# Fitting an antibody to the helices of a plant LOB domain

How does an antibody grip a surface that is largely greasy but dotted with polar and charged groups? That was the problem posed by the LOB domain of LOB domain-containing protein 39 from Arabidopsis thaliana. At this mostly helical site, leucine, valine and tryptophan lie beside serine, glutamate and arginine, so covering one kind of residue means accommodating the other.

Target sequence: MSCNGCRVLRKGCSETCILRPCLQWIESAESQGHATVFVAKFFGRAGLMSFISSVPELQRPALFQSLLFEACGRTVNPVNGAVGMLWTRNWHVCQAAVETVLRGGTL

Starting antibody Fv: VH: QVQLQESGAGLVKPSETLSLTCGVAGGDLSLAVHSWIRQPPGKGLEWIGEIRFMGRTSYNPSLKSRVTISVDTSKSQFSLKLSSVTAADTAVYYCARIDILSPSPRGFSYWGQGTLVTVSS VL: DIQMTQSPSILSASVGDRVTITCRASQSGNVIIAWYQQKPGKAPTLVIYDATNLYSGVPSRFSGTESGTEFTLTISSLQPDDFATYYCQQRRFGRLTFGQGTKLEIK

A model of the two together, with the target as the first chain:
């Protein structure tokens, strides 16, 4: 059965799917889909898969989480991004953006 | 329990390139900002630069023309290269880390033990 | 660009004294201050982050203040373990500078 990420990307899913493990930290199937669409739109589908492939399997959930934070951060603050919001004491704005995306909201 | 460990040559000849690696154990490279900081013997701390997720770097302007910081996610390592060294580059070199999701994300909570690099003929 | 002045360079004090170390930033606004303690032959350790917040495990006799461009580290009742060198750190966006350091010596 296709993982929620591959399903929303309309992509084939196999026993060697590298995206499925990335989403396990996200509890709901809907939120897994919302996060995947958002991150893939921001970085491109090929870019997303390339980033995931570049790290050992055990690190892939954290990598995906960092892609989500960066995509959200650069959407709400294009100049500074996620880490820039950390340096301006606006991390809560970045965290709220992530929660909005997980719930299917619009930034 | 993130642990940082500097490694590399302790002696570098003038005009050559200083090259160091920081191994990161017990944590990943993606949810952190990693920095290189140096301290000449008997002197203060000097920030060299940092690298964050996606390879984005920020460098001390006084060193920028000679510094490259890079990351190797497959080895859980990040690296420093400082070109065209002189005796003024003799220092203890530290790697340091900020966890983005930690309670104290705006200070370096993790430091390596430091490694002395001497620039001498 | 970013400039920071830390004072004094050397501070002589006795156990039980109240001591204050000052850093002055060149600009106000969007400045993140941290304070570090360093003992000979060892790496620095975080004492205060965000100008005023005590790092986990640091004794409550340490405190930090912020007023405009002036930042202080205060030790309310100096203990033998507190004799060390102290550095302030200023971060403004992606740039970071350390103060020159204050060596806190036993009188």
């Amino acid at each position: 059965m296709s993982c929620n990420g591959c399903r929303v990307l309309r992509k084939g899913c196999s026993e060697t799917c590298i995206l499925r493990p990335c989403l396990q930290w996200i509890e709901s199937a809907e939120s897994q889909g919302h996060a995947t669409v958002f991150v893939a739109k921001f970085f491109g589908r090929a870019g997303l898969m390339s980033f995931i492939s570049s790290v050992p399997e055990l690190q892939r959930p954290a990598l995906f989480q960092s892609l989500l934070f960066e995509a959200c951060g650069r959407t709400v603050n294009p100049v500074n991004g996620a880490v820039g919001m950390l340096w301006t004491r606006n991390w809560h704005v970045c965290q709220a953006a992530v929660e909005t995306v997980l719930r299917g909201g619009t930034l | 329990q993130v642990q940082l460990q500097e490694s590399g040559a302790g002696l570098v000849k003038p005009s050559e390139t200083l090259s160091l690696t920081c191994g990161v154990a017990g944590g990943d490279l993606s949810l952190a900002v990693h920095s290189w900081i140096r301290q000449p013997p008997g002197k203060g701390l000097e920030w060299i630069g940092e690298i964050r997720f996606m390879g984005r770097t920020s460098y001390n302007p006084s060193l920028k023309s000679r510094v490259t910081i890079s990351v190797d996610t497959s080895k859980s390592q990040f690296s420093l290269k400082l070109s065209s060294v002189t005796a003024a580059d003799t220092a203890v070199y530290y790697c340091a880390r900020i966890d983005i999701l930690s309670p104290s994300p705006r200070g370096f909570s993790y430091w390596g033990q430091g490694t002395l690099v001497t620039v001498s003929s | 660009d970013i400039q920071m002045t830390q004072s004094p360079s050397i501070l002589s004090a006795s156990v039980g004294d109240r001591v204050t170390i000052t850093c002055r930033a060149s600009q106000s606004g969007n400045v993140i201050i941290a304070w570090y303690q360093q003992k000979p032959g060892k790496a620095p350790t975080l004492v205060i982050y965000d100008a005023t917040n005590l790092y986990s495990g640091v004794p409550s006799r340490f405190s930090g203040t912020e007023s405009g461009t002036e930042f202080t580290l205060t030790i309310s009742s100096l203990q033998p373990d507190d004799f060390a060198t102290y550095y302030c750190q200023q971060r403004r966006f992606g740039r970071l500078t350390f103060g020159q350091g204050t060596k806190l010596e036993i009188k």

Structures and outcomes alike were computed rather than measured, with each effect on binding judged from a modelled interface. Binder residues carry the label VH or VL, and all others belong to the target. Numbering runs sequentially along each chain. Each step was made from, and compared with, the best design so far, called the reference.

## 1. VH serine 30 to phenylalanine

Predicted affinity rose on changing VH serine 30 to phenylalanine. In CDR-H1, the serine had rested against Leu63 alone, whereas the ring also reached Val55, Gln59 and Ala62, probably burying more nonpolar surface. A hydrogen bond to Gln59 shifted from VH Ser76 to the VH Leu29 backbone. This variant became the reference.

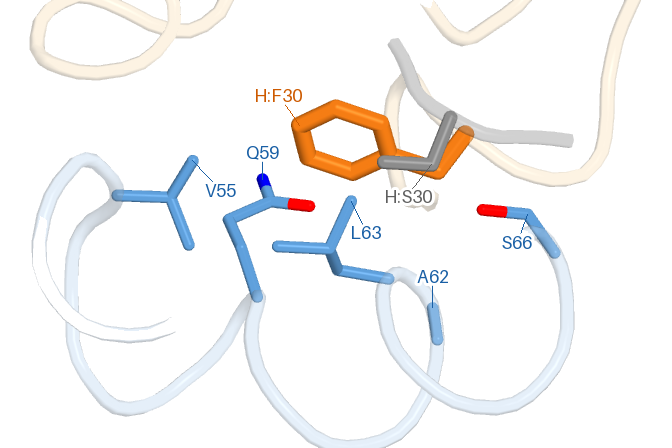
VH serine 30 to phenylalanine, with the old side chain gray, the new one orange, and target Val55, Gln59, Ala62, Leu63 and Ser66 blue. The close-ups each come from a single predicted structure, whose polar contacts are dashed; the description keeps to bonds found in a majority of the models.

## 2. VH methionine 54 to alanine

Trimming VH methionine 54 to alanine was computed to be neutral, so the reference stood. The CDR-H2 methionine had lain against Phe51 and Leu67, while alanine only grazed Leu67. A new salt bridge between VH Arg56 and Glu70 may have offset the lost packing.

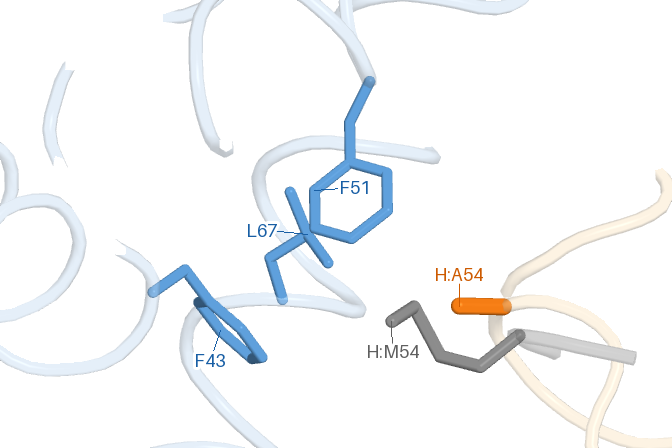
VH methionine 54 to alanine, beside target Phe43, Phe51 and Leu67.

## 3. VH leucine 31 to asparagine

Changing VH leucine 31 to asparagine was expected to enhance affinity, and the edit was carried forward. In CDR-H1, leucine had covered Ala62, Gln65 and Ser66. Asparagine stayed against Ser66 and hydrogen-bonded to the Ala62 backbone, while the VH Phe30 backbone gained a hydrogen bond to Ser66. This stretch of helix seemed to welcome polar partners.

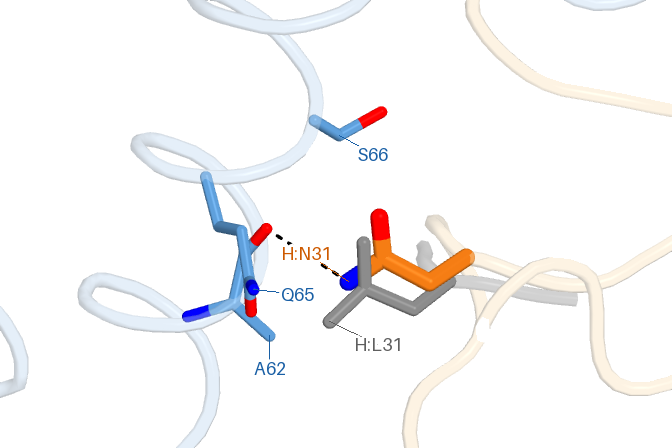
VH leucine 31 to asparagine, with target Ala62, Gln65 and Ser66.

## 4. Edits at VH 31, VH 52 and VL 94

Together, VH asparagine 31 to leucine, VH arginine 52 to aspartate and VL glycine 94 to phenylalanine were computed to be favorable. The restored leucine again covered Ala62, Gln65 and Ser66, and its backbone hydrogen-bonded to Ser66. In CDR-H2, aspartate touched Val83 as arginine had. In CDR-L3, glycine had scarcely reached Trp87, but phenylalanine settled against both Gly84 and Trp87.

The added aromatic packing offered a plausible explanation, though no edit could be credited separately. All three entered the reference.

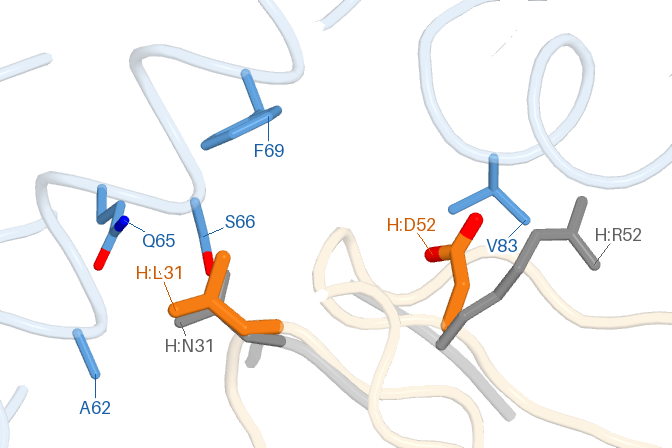
VH asparagine 31 to leucine and VH arginine 52 to aspartate, with target Ala62, Gln65, Ser66, Phe69 and Val83.

## 5. VL valine 31 to leucine

Predicted affinity held steady on changing VL valine 31 to leucine, and the edit was set aside. Both versions of this CDR-L1 residue hydrogen-bonded to Arg89 through the backbone, an interaction that asks little of the side chain.

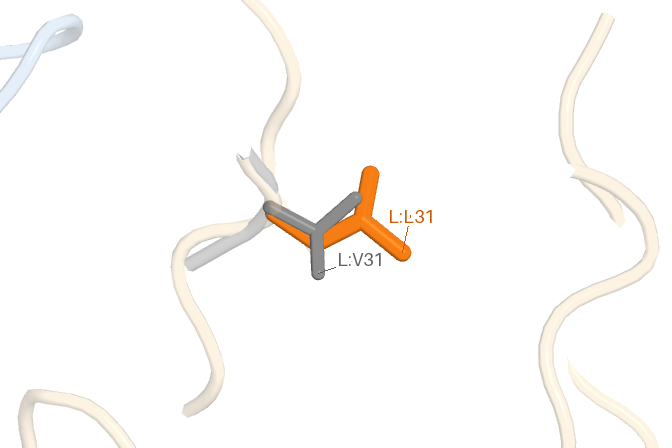
VL valine 31 to leucine, with no target residue near enough to draw.

## 6. VH phenylalanine 53 to glutamine

Switching VH phenylalanine 53 to glutamine was predicted to be tolerated, without displacing the reference. The CDR-H2 ring had pressed on Ser66 and Val83, whereas glutamine only brushed these, Glu70 and Ala82. The ring's packing was apparently dispensable, or balanced by shifts around Gln59.

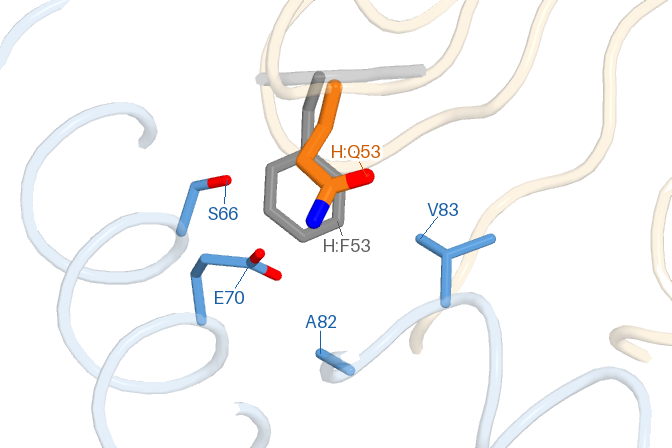
VH phenylalanine 53 to glutamine, among target Ser66, Glu70, Ala82 and Val83.

## 7. VL phenylalanine 93 to glycine

Cutting VL phenylalanine 93 to glycine was expected neither to help nor to hurt, and was not retained. This CDR-L3 position gave up its contact with Thr88 for a faint touch on Trp87, suggesting that the ring had contributed little.

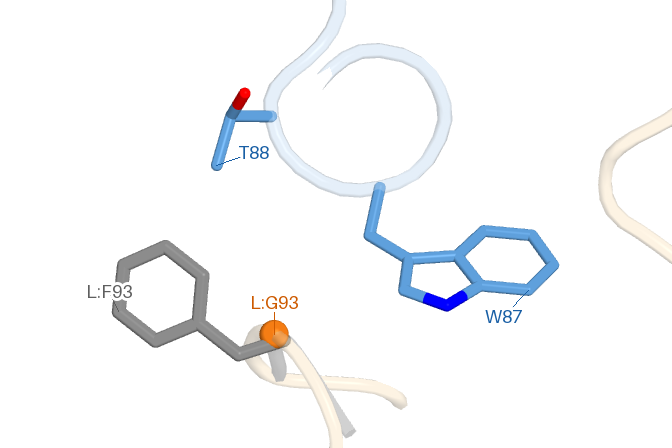
VL phenylalanine 93 to glycine, near target Trp87 and Thr88.

## 8. Edits at VH 52, VH 53 and VH 54

Together, VH aspartate 52 to leucine, VH phenylalanine 53 to valine and VH methionine 54 to lysine were computed to be unfavorable. Leucine preserved the Val83 contact, but valine left Ser66 and Val83 and merely skimmed Phe51. Lysine lay against Phe51 and Leu67, where methionine had met Phe43, Leu67 and Glu70. The VH Leu31 backbone also lost its hydrogen bond to Ser66. The loop may have fitted less well as a whole, but no single edit could be blamed, and none was kept.

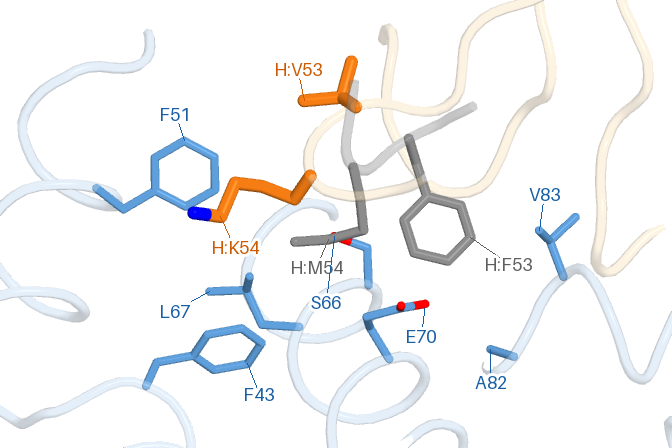
VH methionine 54 to lysine and VH phenylalanine 53 to valine, with target residues including Phe43, Phe51, Ser66, Leu67 and Val83.

## 9. VL phenylalanine 93 to isoleucine

Changing VL phenylalanine 93 to isoleucine left predicted affinity about level and the reference in place. Isoleucine kept the Thr88 contact and added Asn80 and Gly84. However, neighboring VL Phe94 lost Gly84, so the loop may simply have redistributed its packing.

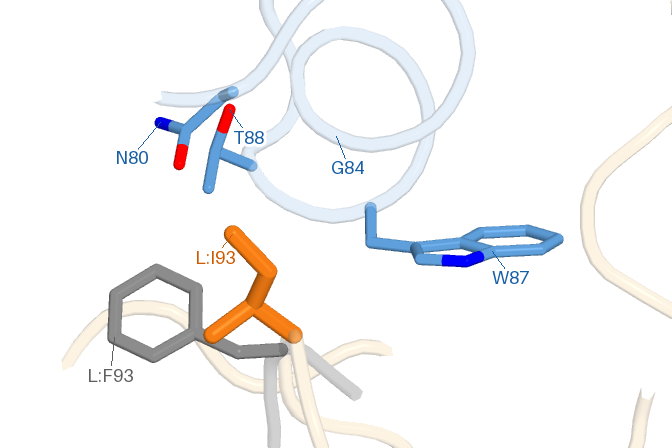
VL phenylalanine 93 to isoleucine, with target Asn80, Gly84, Trp87 and Thr88.

## 10. VL asparagine 30 to glutamine

Lengthening VL asparagine 30 to glutamine was computed to be neutral and was not adopted. In CDR-L1, asparagine had hovered at the edge of Trp87, Thr88 and Arg89. The longer amide rested on Thr88, but closer contact there apparently counted for little.

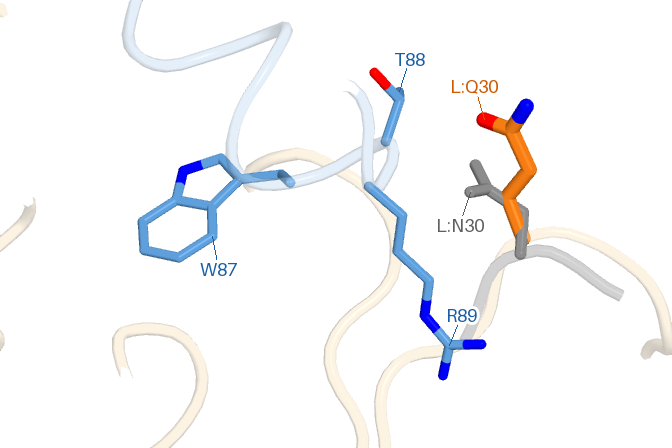
VL asparagine 30 to glutamine, beside target Trp87, Thr88 and Arg89.

## 11. VL arginine 91 to threonine

Predicted affinity fell slightly on changing VL arginine 91 to threonine, so arginine stayed. Both residues touched Trp87 from CDR-L3. With threonine, VH Glu50 gained a hydrogen bond to Trp87, but VH Val33 and VH Arg106 lost their packing against it. The longer arginine may have helped keep the tryptophan snugly enclosed.

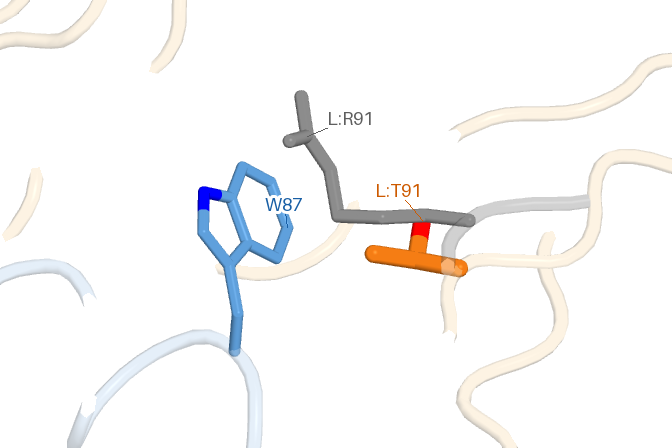
VL arginine 91 to threonine, next to target Trp87.

## 12. VH arginine 106 to tyrosine

Exchanging VH arginine 106 to tyrosine was predicted to be tolerated, with no gain to carry forward. In CDR-H3, both side chains lay against Leu86 and Trp87. Tyrosine removed a positive charge near Arg89 and hydrogen-bonded to the Leu86 backbone. The contacts did not explain why this attractive chemistry brought no advantage.

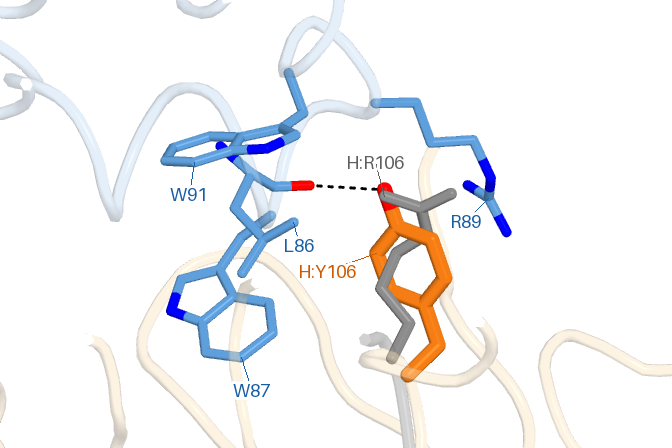
VH arginine 106 to tyrosine, with target Leu86, Trp87, Arg89 and Trp91.

## 13. VH methionine 54 to phenylalanine

Changing VH methionine 54 to phenylalanine was expected to reduce affinity, and the edit was dropped. The ring retained methionine's contacts with Phe43, Leu67 and Glu70 and added Arg74. Since alanine had been tolerated earlier, a bulky, rigid ring may have fitted awkwardly beside these charged residues despite touching more of the target.

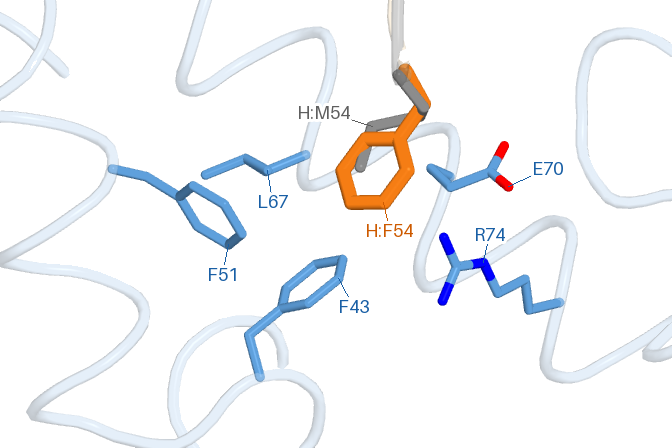
VH methionine 54 to phenylalanine, among target Phe43, Phe51, Leu67, Glu70 and Arg74.

## 14. VH phenylalanine 53 to leucine

The edit of VH phenylalanine 53 to leucine was predicted to be damaging and was discarded. Leucine met Ser66 and Val83 just as the ring had, although VH Phe30 lost Ser66 and VH Val33 lost Val83. Similar losses occurred in neutral steps, so the contacts left it unclear why leucine fared worse than glutamine.

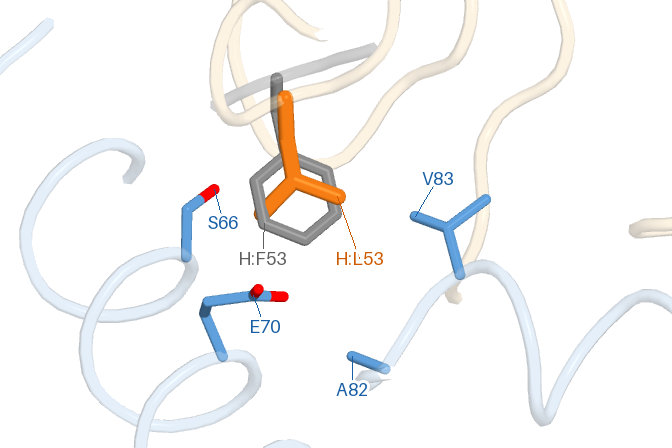
VH phenylalanine 53 to leucine, with target Ser66, Glu70, Ala82 and Val83.

## 15. Edits at VH 28, VH 53 and VL 93

Combining VH aspartate 28 to serine, VH phenylalanine 53 to leucine and VL phenylalanine 93 to glycine was computed to be neutral, and the reference stood. In CDR-H1, serine hydrogen-bonded to Gln59, which aspartate had simply leaned on. Leucine kept Ser66 and Val83, while glycine left Thr88 and grazed Trp87. Because the leucine alone had been unfavorable, one or both companions may have compensated, perhaps through the new hydrogen bond.

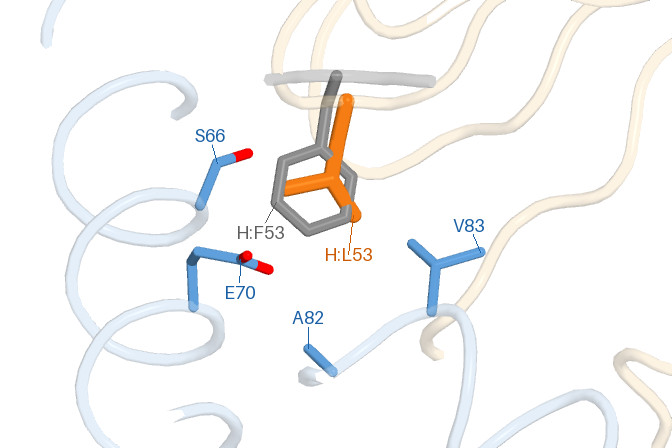
VH phenylalanine 53 to leucine in the combined variant, near target Ser66, Glu70, Ala82 and Val83.

## 16. VL valine 31 to glutamate

Predicted affinity hardly moved on changing VL valine 31 to glutamate, so valine remained. The backbone hydrogen bond to Arg89 persisted, but the added negative charge formed no salt bridge. As with leucine, the side chain seemed to lie outside the interface.

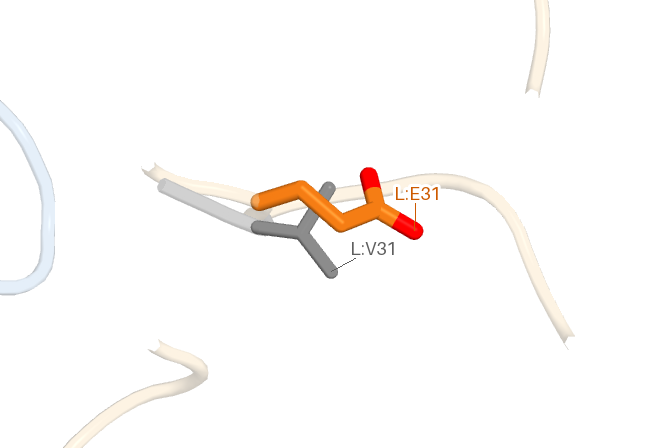
VL valine 31 to glutamate, with no target residue close enough to show.

## 17. VH methionine 54 to threonine

Shortening VH methionine 54 to threonine was predicted to be tolerated, leaving the reference unchanged. Threonine kept Glu70 but no longer reached Phe43 or Leu67. Like alanine, it suggested that this position did not need extensive hydrophobic packing.

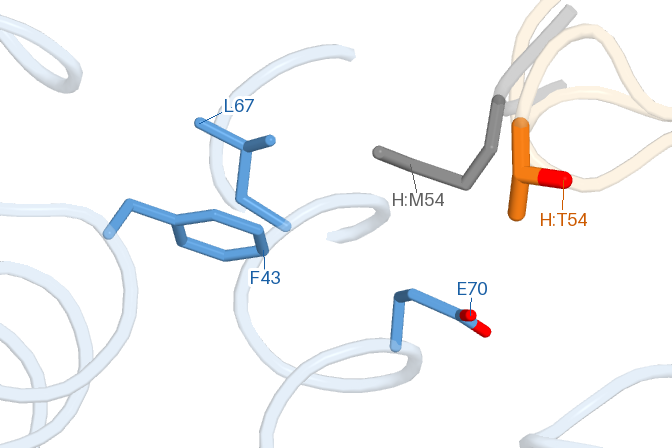
VH methionine 54 to threonine, beside target Phe43, Leu67 and Glu70.

## 18. VH arginine 56 to valine

Changing VH arginine 56 to valine was expected to make little difference to affinity and was not kept. The CDR-H2 arginine had formed a salt bridge with Glu70 while sitting near the like-charged Arg74. Valine made no lasting contact, so the lost attraction and relieved repulsion may have cancelled.

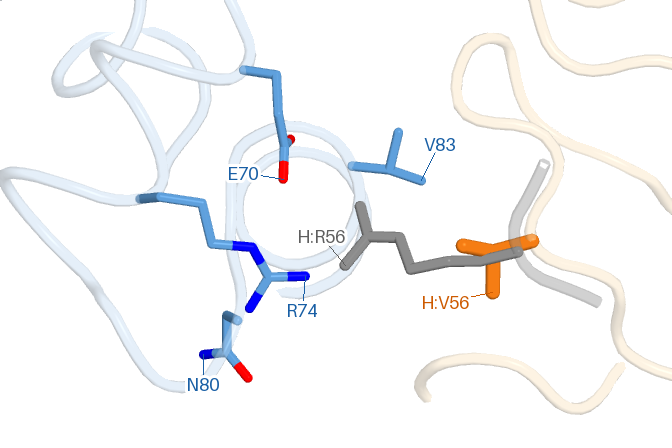
VH arginine 56 to valine, with target Glu70, Arg74, Asn80 and Val83.

## The final design and what the target wants

The best design overall was the variant from step 4, which differed from the start by VH Phe30, VH Asp52 and VL Phe94. It ranked far above the start in the predictions, and its interface was modelled with confidence.

Final antibody Fv: VH: QVQLQESGAGLVKPSETLSLTCGVAGGDLFLAVHSWIRQPPGKGLEWIGEIDFMGRTSYNPSLKSRVTISVDTSKSQFSLKLSSVTAADTAVYYCARIDILSPSPRGFSYWGQGTLVTVSS VL: DIQMTQSPSILSASVGDRVTITCRASQSGNVIIAWYQQKPGKAPTLVIYDATNLYSGVPSRFSGTESGTEFTLTISSLQPDDFATYYCQQRRFFRLTFGQGTKLEIK

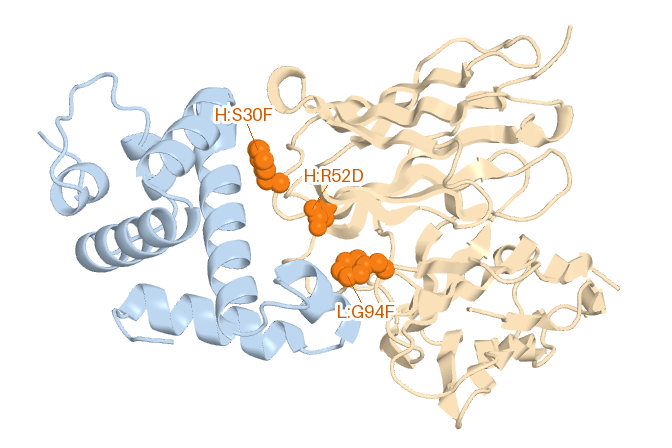
The whole final complex, with the target pale blue, the binder pale orange and side chains that differ from the start as orange spheres.

The predictions favored covering two patches. Around Val55 and the helix from Gln59 to Ser66, they preferred a large hydrophobic ring to serine at VH 30. At VH 31, hydrogen-bonding asparagine beat leucine in isolation, although the best design carried leucine.

The other patch, from Val83 to Trp91, was covered by hydrophobic VH Val33, VH Ile98, VH Ile100 and VH Leu101, none of which was varied. Beside Trp87, the predictions slightly preferred a long arginine to threonine at VL 91, and they favored aromatic VL Phe94 and acidic VH Asp52 as part of a combination.

The models were permissive about the edits tried at VL 30, VL 31, VL 93, VH 56 and VH 106. In CDR-H2 they favored phenylalanine or glutamine at VH 53, and methionine or a small residue at VH 54. They argued against a lone leucine edit at VH 53, phenylalanine at VH 54, and the combination of leucine, valine and lysine across VH 52 to 54.